# Side-chain recognition between a minibinder and an S1 motif domain-containing protein

The target was an S1 motif domain-containing protein from the Terrabacteria group.

Target sequence: MTEEMNQIDVQVPEVGDVVKGIVSKVEDKHVNVDIVNVKQPGIIPISELSSLHVEKASDVVKDGDELELKVTKVEDDALILSKRAVDADRAWEDLEKKFETKEVFEAEVKDVVKGGLVVDIGVRGFIPASLVEAHYVEDFTDYKGKTLSLVVVELDREKIA

Starting minibinder sequence: SDERWYVAVVEFRRGGEPIELAYPMRATREEREEARERFRALIEYARRRGLEYKAIFIEIEPQ

Structure prediction before any mutation:
């Protein structure tokens, strides 16, 4: 019988809590999420899907995906969630391991902006144009999609208790 | 000669809100130690001001 399901404690999440969500619908500028053990629905704004610019939410997630998400705001009828925040924490842990092992790793240039290259290392990485070329170059579009080899030399962060 | 490039990426936050100070530092192999000193100075700046921060210093392999 299903009595244990009726015994489930309903969680009341607070800002900063990490919750598990299942994508229920991907819309153009946000993602709707059913949150495990939470009555309120969740919303991930497109800006909170990745540390990099996301053109369409469907490029990052699809219906049915299970995600770990951080609560950034509690509203009357929804929780505002961030995938970016959880992914960033994990990316820093991975970068710490790469530092410890002196691993050479590859990262793709995801975007070309004025002044440099944006790379995806799980956090926002930026390579100034001056480091790519010895002289001024206005057009770096050929670098988009190119793979760079990186080594972490040093990292540090102020941990929040 | 074997030139390498170094990049510092620094994010500062106050009260959980990102201030977002990406500070790319160009450095050749010859400038490596000076670039690391500047990178560490950014961290000290953050500590003195009570800012939360995430800072990483990366070497880029020459192509």
């Amino acid at each position: 019988m299903t009595e244990e399901m009726n015994q489930i404690d309903v969680q009341v999440p607070e800002v900063g809590d990490v919750v598990k969500g299942i994508v229920s619908k991907v819309e153009d500028k946000h993602v709707n999420v059913d949150i495990v053990n939470v009555k309120q629905p969740g919303i991930i704004p497109i800006s909170e899907l990745s540390s990099l610019h996301v053109e369409k939410a469907s490029d990052v997630v699809k219906d049915g995906d299970e995600l770990e998400l951080k609560v950034t705001k509690v509203e009357d009828d929804a929780l505002i969630l961030s995938k970016r925040a959880v992914d960033a924490d994990r990316a820093w842990e991975d970068l710490e391991k790469k530092f410890e092992t002196k691993e050479v790793f590859e990262a793709e240039v995801k975007d070309v902006v004025k002044g440099g290259l944006v790379v995806d290392i799980g956090v926002r990485g930026f390579i100034p144009a001056s480091l790519v070329e010895a002289h001024y170059v206005e057009d770096f579009t050929d670098y988009k999609g190119k793979t760079l080899s990186l080594v972490v030399v040093e990292l540090d962060r102020e941990k929040i208790a | 000669s074997d030139e390498r490039w170094y990049v510092a990426v620094v994010e500062f936050r106050r009260g959980g809100e990102p201030i977002e100070l990406a500070y790319p530092m160009r450095a050749t192999r010859e400038e490596r130690e000076e670039a690391r000193e500047r990178f560490r100075a950014l961290i000290e700046y953050a500590r003195r001001r009570g800012l939360e921060y995430k800072a990483i210093f990366i070497e880029i392999e020459p192509q």

All structures and binding outcomes described here were computed predictions, not measurements.

## The binder's third strand

The first trial, Lys54Arg, improved predicted binding. The starting design had no reliable placement on the target, whereas Arg54, in the binder's third strand, formed a salt bridge with target Asp89 and packed against target Trp92 and Arg157, despite the latter's like charge. Lysine is also positive, so the advantage may have come from arginine's broad guanidinium group, which can pair with a carboxylate and lie against an aromatic ring. The variant became the parent sequence, the best design so far and the basis for further mutations.

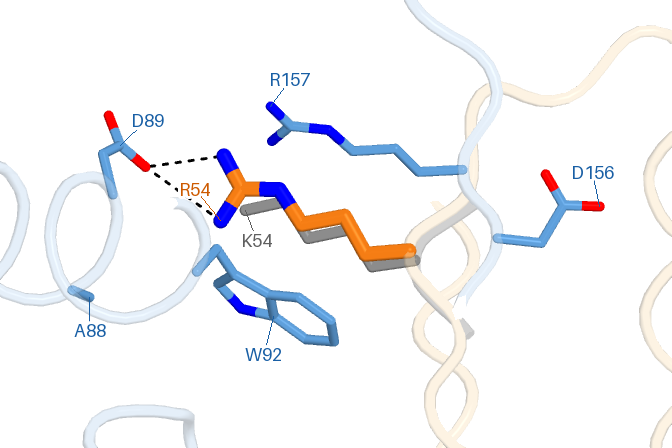
Lys54Arg near target Asp89, Trp92 and Arg157, with the old side chain in gray, the new one in orange and target residues in blue. Only one of the repeated predictions is pictured each time, with dashes for its possible hydrogen bonds; the description keeps to bonds found in a majority of the models.

Carrying Glu59Gln, the binder was predicted to bind less well than the parent sequence. Binder Glu59 had packed against target Val151 and shared a backbone hydrogen bond with it. Glutamine could in principle do both, yet the complex lost its defined arrangement, hinting that the negative charge mattered.

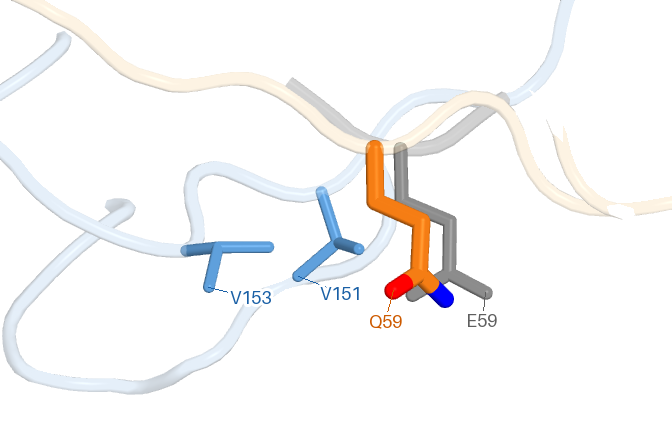
Glu59Gln beside target Val151 and Val153.

Set against the parent sequence, Ile60Phe+Gln63Gly proved inferior in modelled binding. Binder Ile60 had rested on target Leu148 and Leu150, while the terminal Gln63 hydrogen-bonded to the backbone of target Thr147. The variant found no dependable binding position. Either a bulky ring against the leucines or the loss of the glutamine side chain could have been responsible.

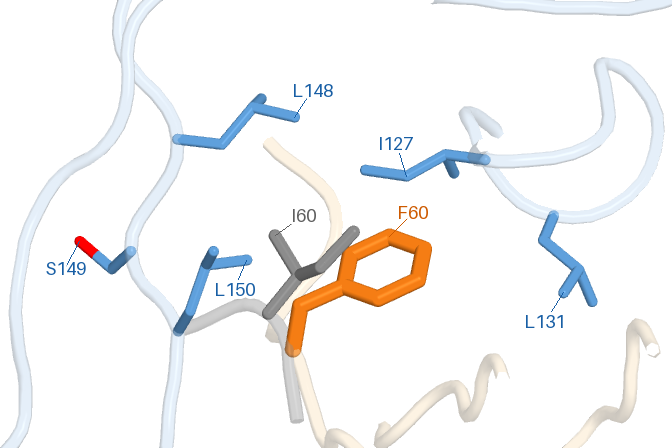
Ile60Phe near target Leu148, Ser149 and Leu150.

Arg54Ile destabilized the predicted complex, leaving it without a clear geometry. The short, branched isoleucine could offer no salt bridge to target Asp89 and no polar partner to target Arg157. Hydrophobicity alone was apparently insufficient beside target Trp92.

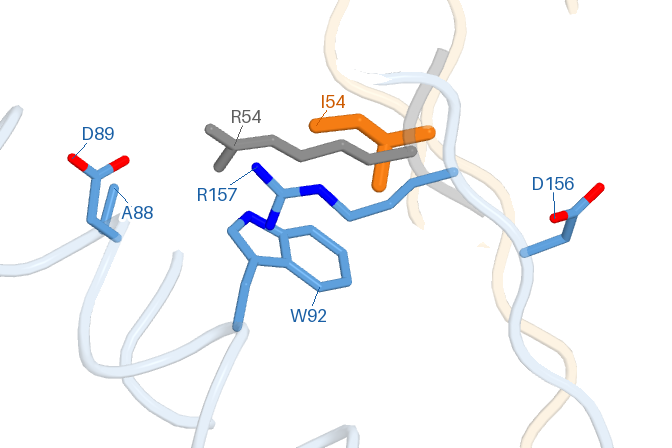
Arg54Ile near target Asp89, Trp92 and Arg157.

With Glu59Ile, predicted binding worsened. Isoleucine generally suits strands and might seem a natural neighbor for target Val151, but the binder no longer docked convincingly. Like glutamine, it removed the charge at this position.

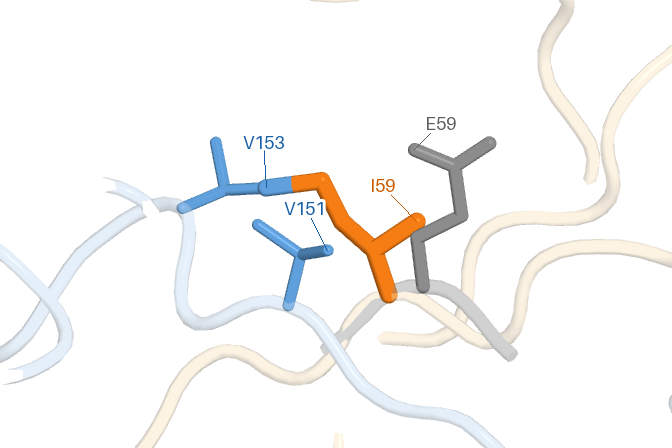
Glu59Ile beside target Val151 and Val153.

A binder bearing Arg54Asn was essentially unchanged in computed binding. Asparagine gave up the salt bridge to target Asp89 but still packed against target Trp92 and Arg157, and it replaced the like-charge encounter with Arg157 by a hydrogen bond. Binder Glu61 also gained contact with target Val151. These gains plausibly offset the loss, and the parent sequence kept Arg54.

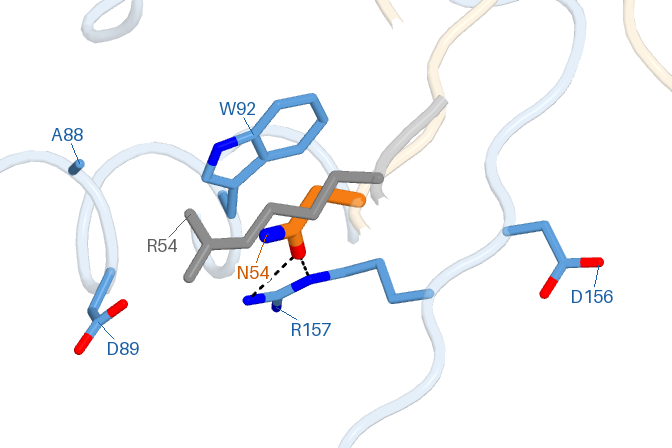
Arg54Asn near target Asp89, Trp92 and Arg157.

## The second strand and its neighboring loop

The Pro24Ala variant was superior to the parent sequence in predicted binding and replaced it. Pro24, in the binder's second strand, had packed against target Ile127, whereas alanine only grazed target Pro128 and Leu131. Contact with target Glu154 meanwhile shifted from binder Phe57 to binder Arg40. So little new packing hardly explained the gain; alanine may instead have eased the strand by restoring the backbone NH and flexibility that proline lacks.

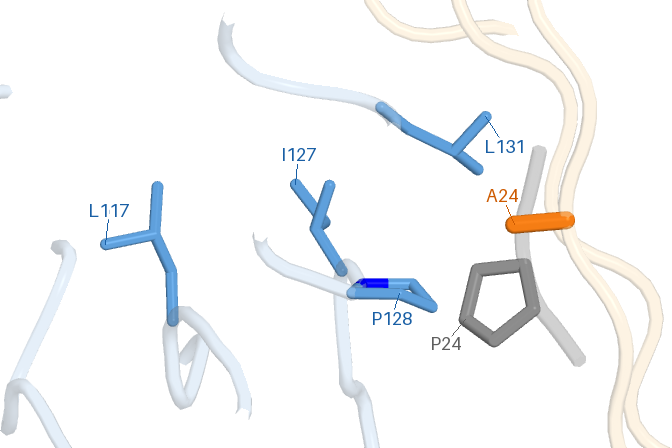
Pro24Ala near target Ile127, Pro128 and Leu131.

Gly16Pro made the modelled complex less stable. Gly16, in a binder loop, had no persistent contact with the target. Proline brushed target Val15 and Thr72, while binder Arg54 lost its packing against target Ile160. The rigid ring may have restricted a loop that benefited from glycine's freedom.

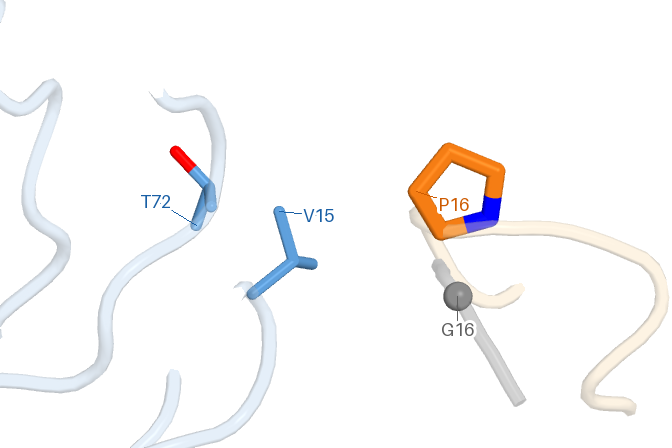
Gly16Pro near target Val15 and Thr72.

## Along the third strand

Predicted binding worsened sharply with Glu59Leu+Ile60Leu. In the parent sequence, binder Glu59 lay against target Val151, and binder Ile60 against target Ile127, Leu148 and Leu150. The double mutant had no credible docked arrangement. It removed the glutamate and changed the branching of a packed side chain, and the two effects could not be separated.

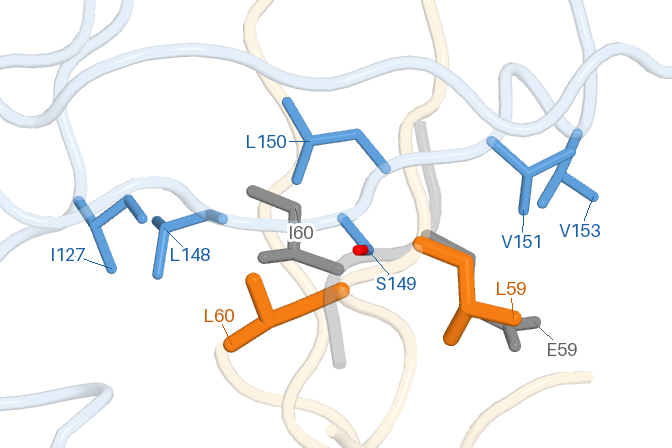
Glu59Leu+Ile60Leu near target Ile127, Leu148, Leu150 and Val151.

Carrying Arg54Asn, now alongside Ala24, the binder was again predicted to bind about as well as the parent sequence. Asparagine lost the contacts with target Asp89 and Ile160, retained target Trp92, and both packed against and hydrogen-bonded to target Arg157. Elsewhere, binder Glu17 gained a salt bridge with target Arg84, binder Ile43 met target Asp156, and binder Glu52 hydrogen-bonded to the backbone of target Ile160. The exchange appeared to be even, and Arg54 stayed.

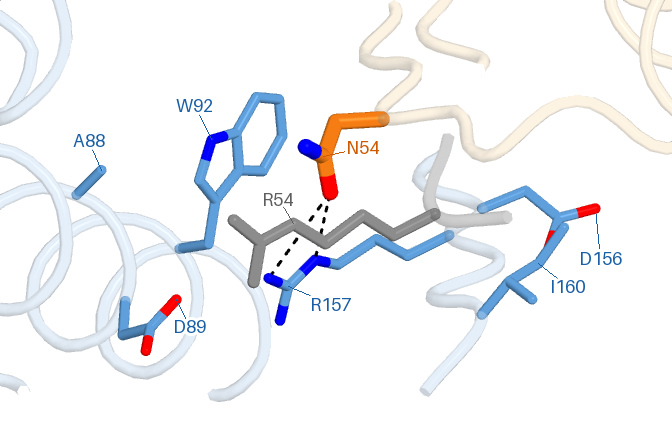
Arg54Asn near target Asp89, Trp92, Arg157 and Ile160.

## The binder's glutamates

Compared with the parent sequence, Glu20Tyr was far inferior in computed binding. Glu20, in the binder's second strand, had packed against target Arg124 and formed a salt bridge with it. Tyrosine can stack with arginine but cannot balance its charge, and the binder lost its defined placement. The ion pair was probably an important anchor.

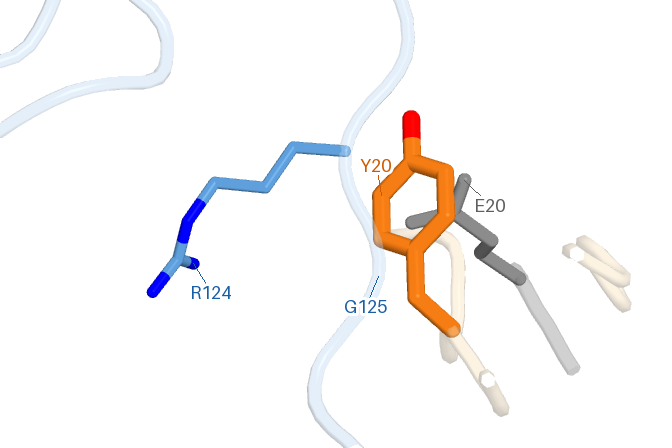
Glu20Tyr beside target Arg124 and Gly125.

Glu17Arg destabilized the predicted complex. Neither residue made lasting target contact from this binder loop. Binder Val7 and Ala22 gained packing against target Ile127 and Pro128, respectively, while binder Arg54 lost target Ile160. These shifts did not clearly account for the decline, although the charge reversal might have acted at a distance.

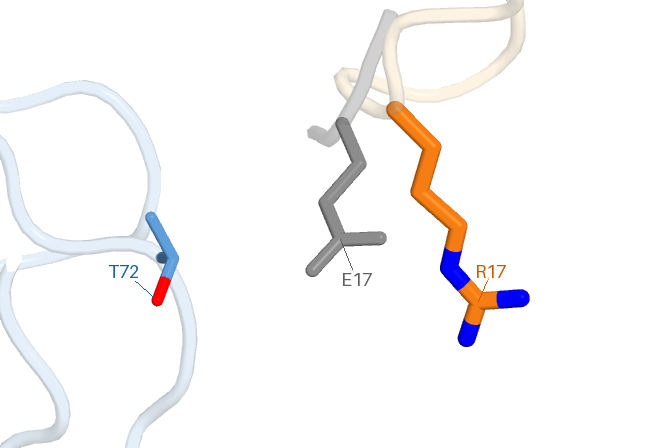
Glu17Arg near target Thr72.

With Glu59Phe, expected binding fell steeply, and no reliable complex remained to preserve the pairing with target Val151. Polar, aliphatic and aromatic replacements had now all fared worse than glutamate. Its charge may have supported the binder's fold or wider electrostatics, since a backbone bond and simple packing did not explain such selectivity.

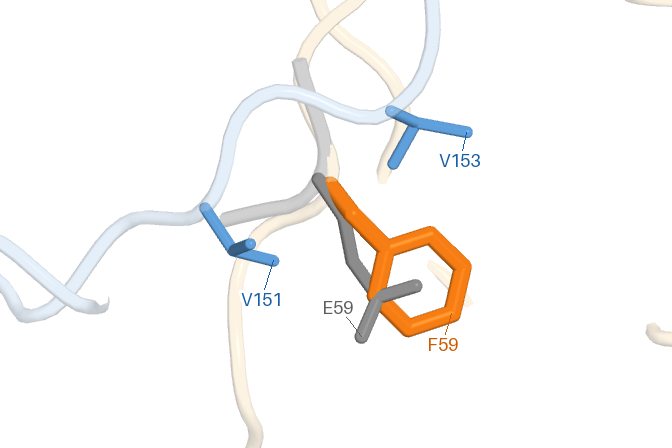
Glu59Phe beside target Val151 and Val153.

The binder carrying Glu17Gln was impaired in predicted binding. Glutamine, like the glutamate it replaced, had no regular partner on the target, so the contacts offered no explanation. Both substitutions at position 17 had removed a negative charge, which suggested that it was useful even without direct contact.

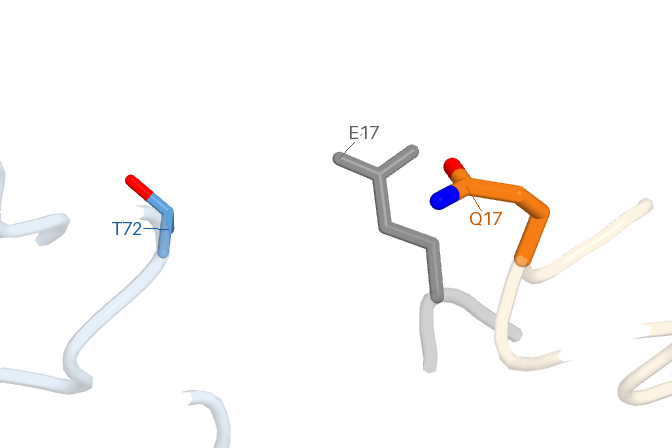
Glu17Gln near target Thr72.

## The first strand and the helix

Val9Met+Arg36Leu surpassed the parent sequence in modelled binding, and both mutations were carried forward. In the binder's first strand, Val9 had only skimmed target Trp92 and Arg124, whereas the longer methionine packed against target Gly125 and Phe126. In the binder's helix, Arg36 had packed against target Val153 and formed a salt bridge with target Glu154; leucine simply packed against Glu154. Binder Val7 gained target Ile127 and binder Phe57 regained target Glu154, while binder Glu52 lost target Lys159. Fuller packing may have outweighed the lost ion pair, but neither mutation was tested alone.

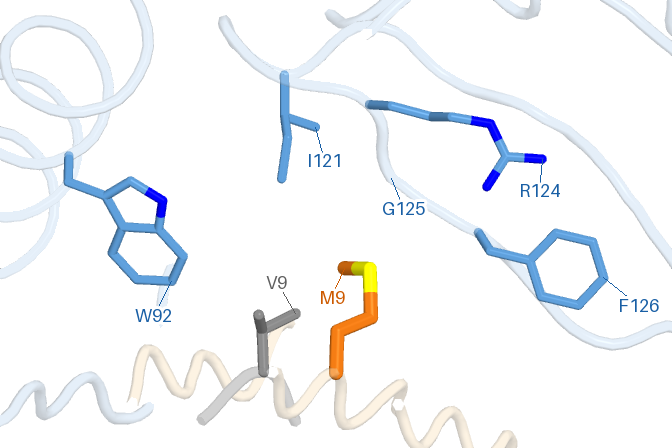
Val9Met near target Trp92, Arg124, Gly125 and Phe126.

Arg40Thr+Phe57Gln severely destabilized the predicted complex, which no longer had a well-defined structure. Arg40, in the binder's helix, had supplied the remaining salt bridge to target Glu154. Binder Phe57 had packed against target Val153 and Glu154 and made backbone hydrogen bonds with both. Removing the charge and the ring together probably left this patch poorly supported, though their separate contributions were unknown.

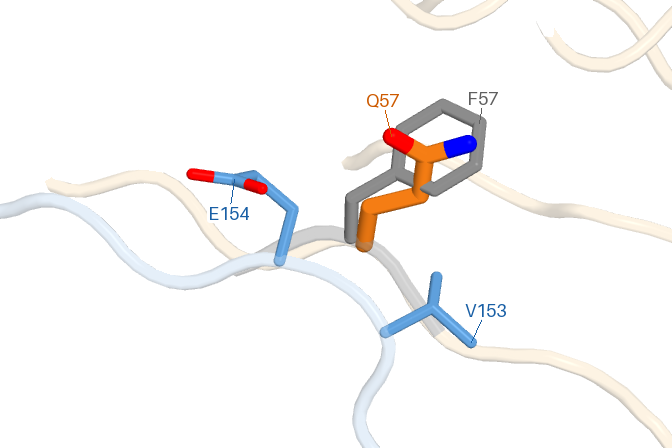
Phe57Gln beside target Val153 and Glu154.

## Around target Asp156 and Trp92

Tyr53Phe improved computed binding and entered the parent sequence. Removing the hydroxyl from this third-strand residue cost a hydrogen bond to target Asp156, but the ring still packed along target Asp156, Arg157 and Glu158, and the backbone bond to Glu158 survived. Binder Ile43 gained packing against target Asp156, binder Arg47 formed a salt bridge with target Glu158, and binder Glu52 recovered target Lys159. Without the hydroxyl, the helix may have settled more closely against this acidic stretch.

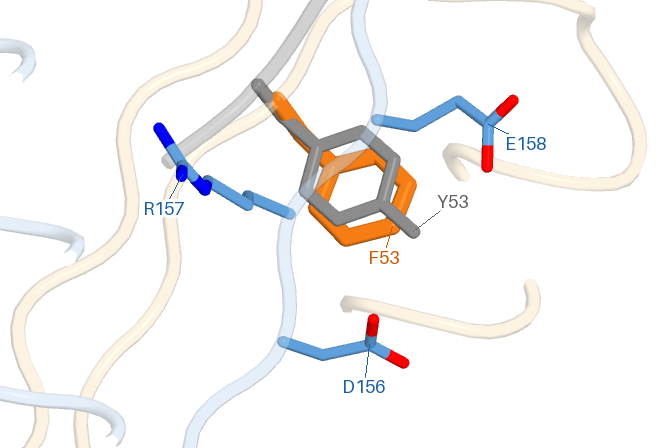
Tyr53Phe beside target Asp156, Arg157 and Glu158.

Carrying Phe53Arg+Arg54Phe, the binder was greatly impaired in predicted binding and had no trustworthy placement. The swap preserved composition but took the ring away from target residues 156–158 and the positive charge away from target Asp89. Because neighboring side chains in a strand point in opposite directions, each was unlikely to take over the other's role.

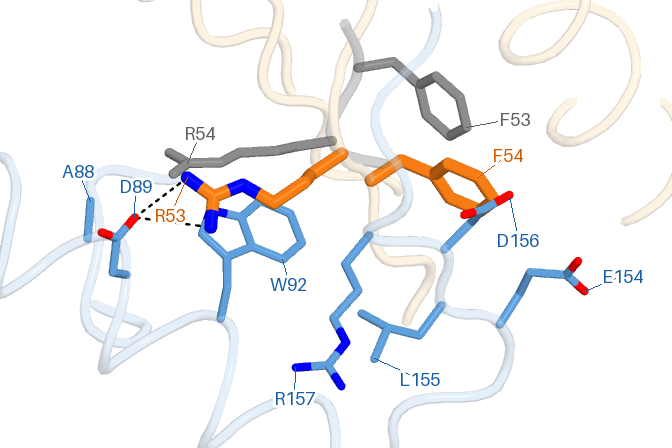
Phe53Arg+Arg54Phe near target Asp89, Trp92, Asp156 and Arg157.

The Ile56Met variant was markedly inferior to the parent sequence in predicted binding. Binder Ile56 had nestled among target Trp92, Leu95, Val152 and Leu155. Methionine kept the other contacts but exchanged Val152 for target Ile121. Binder Met9 shifted from target Phe126 to Ile121, and binder Phe57 lost its packing against target Glu154. The pocket seemed to prefer a compact, branched side chain to a longer, flexible one that disturbed its neighbors.

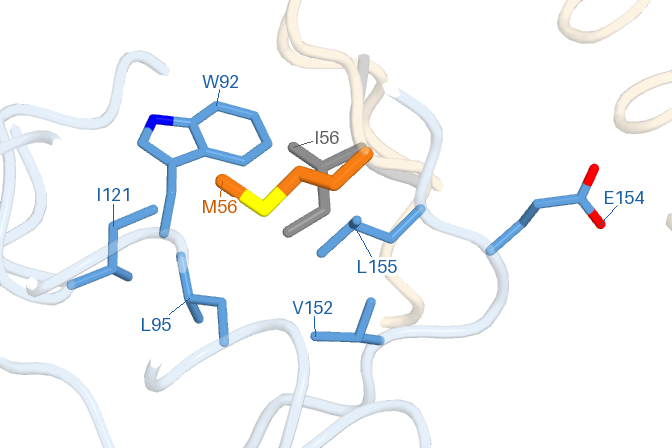
Ile56Met among target Trp92, Leu95, Ile121, Val152 and Leu155.

## The interface as a whole

The best design combined Val9Met+Pro24Ala+Arg36Leu+Tyr53Phe+Lys54Arg. It was predicted to bind far better than the starting design, through a confidently modelled interface.

Final sequence: SDERWYVAMVEFRRGGEPIELAYAMRATREEREEALERFRALIEYARRRGLEFRAIFIEIEPQ

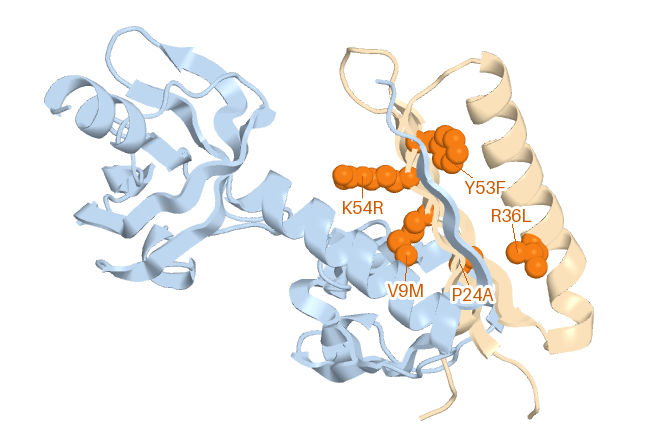
The final complex, with the target in pale blue, the binder in pale orange and side chains that differ from the start as orange spheres.

The predictions favored a binder whose third strand paired with the target's backbone, using positions 53, 55, 57, 59 and 61 along target residues 149–158. Nonpolar side chains accompanied this pairing: branched Ile56 in the pocket by target Trp92, Ile58 and Ile60 on target Leu150, and phenylalanines at 53 and 57. Binder position 54 did best with arginine reaching target Asp89 or asparagine bonding to target Arg157.

Around that strand, the favored binder placed Arg40 and Arg47 against the target's acidic Glu154, Asp156 and Glu158. Met9 and Leu36, favored as a pair, added packing, while alanine was preferred to proline at 24. The predictions argued against proline at 16, methionine at 56, and lysine or isoleucine at 54. They also favored keeping the binder's glutamates at 17, 20 and 59, even though none made a steady salt bridge to the target in the final model.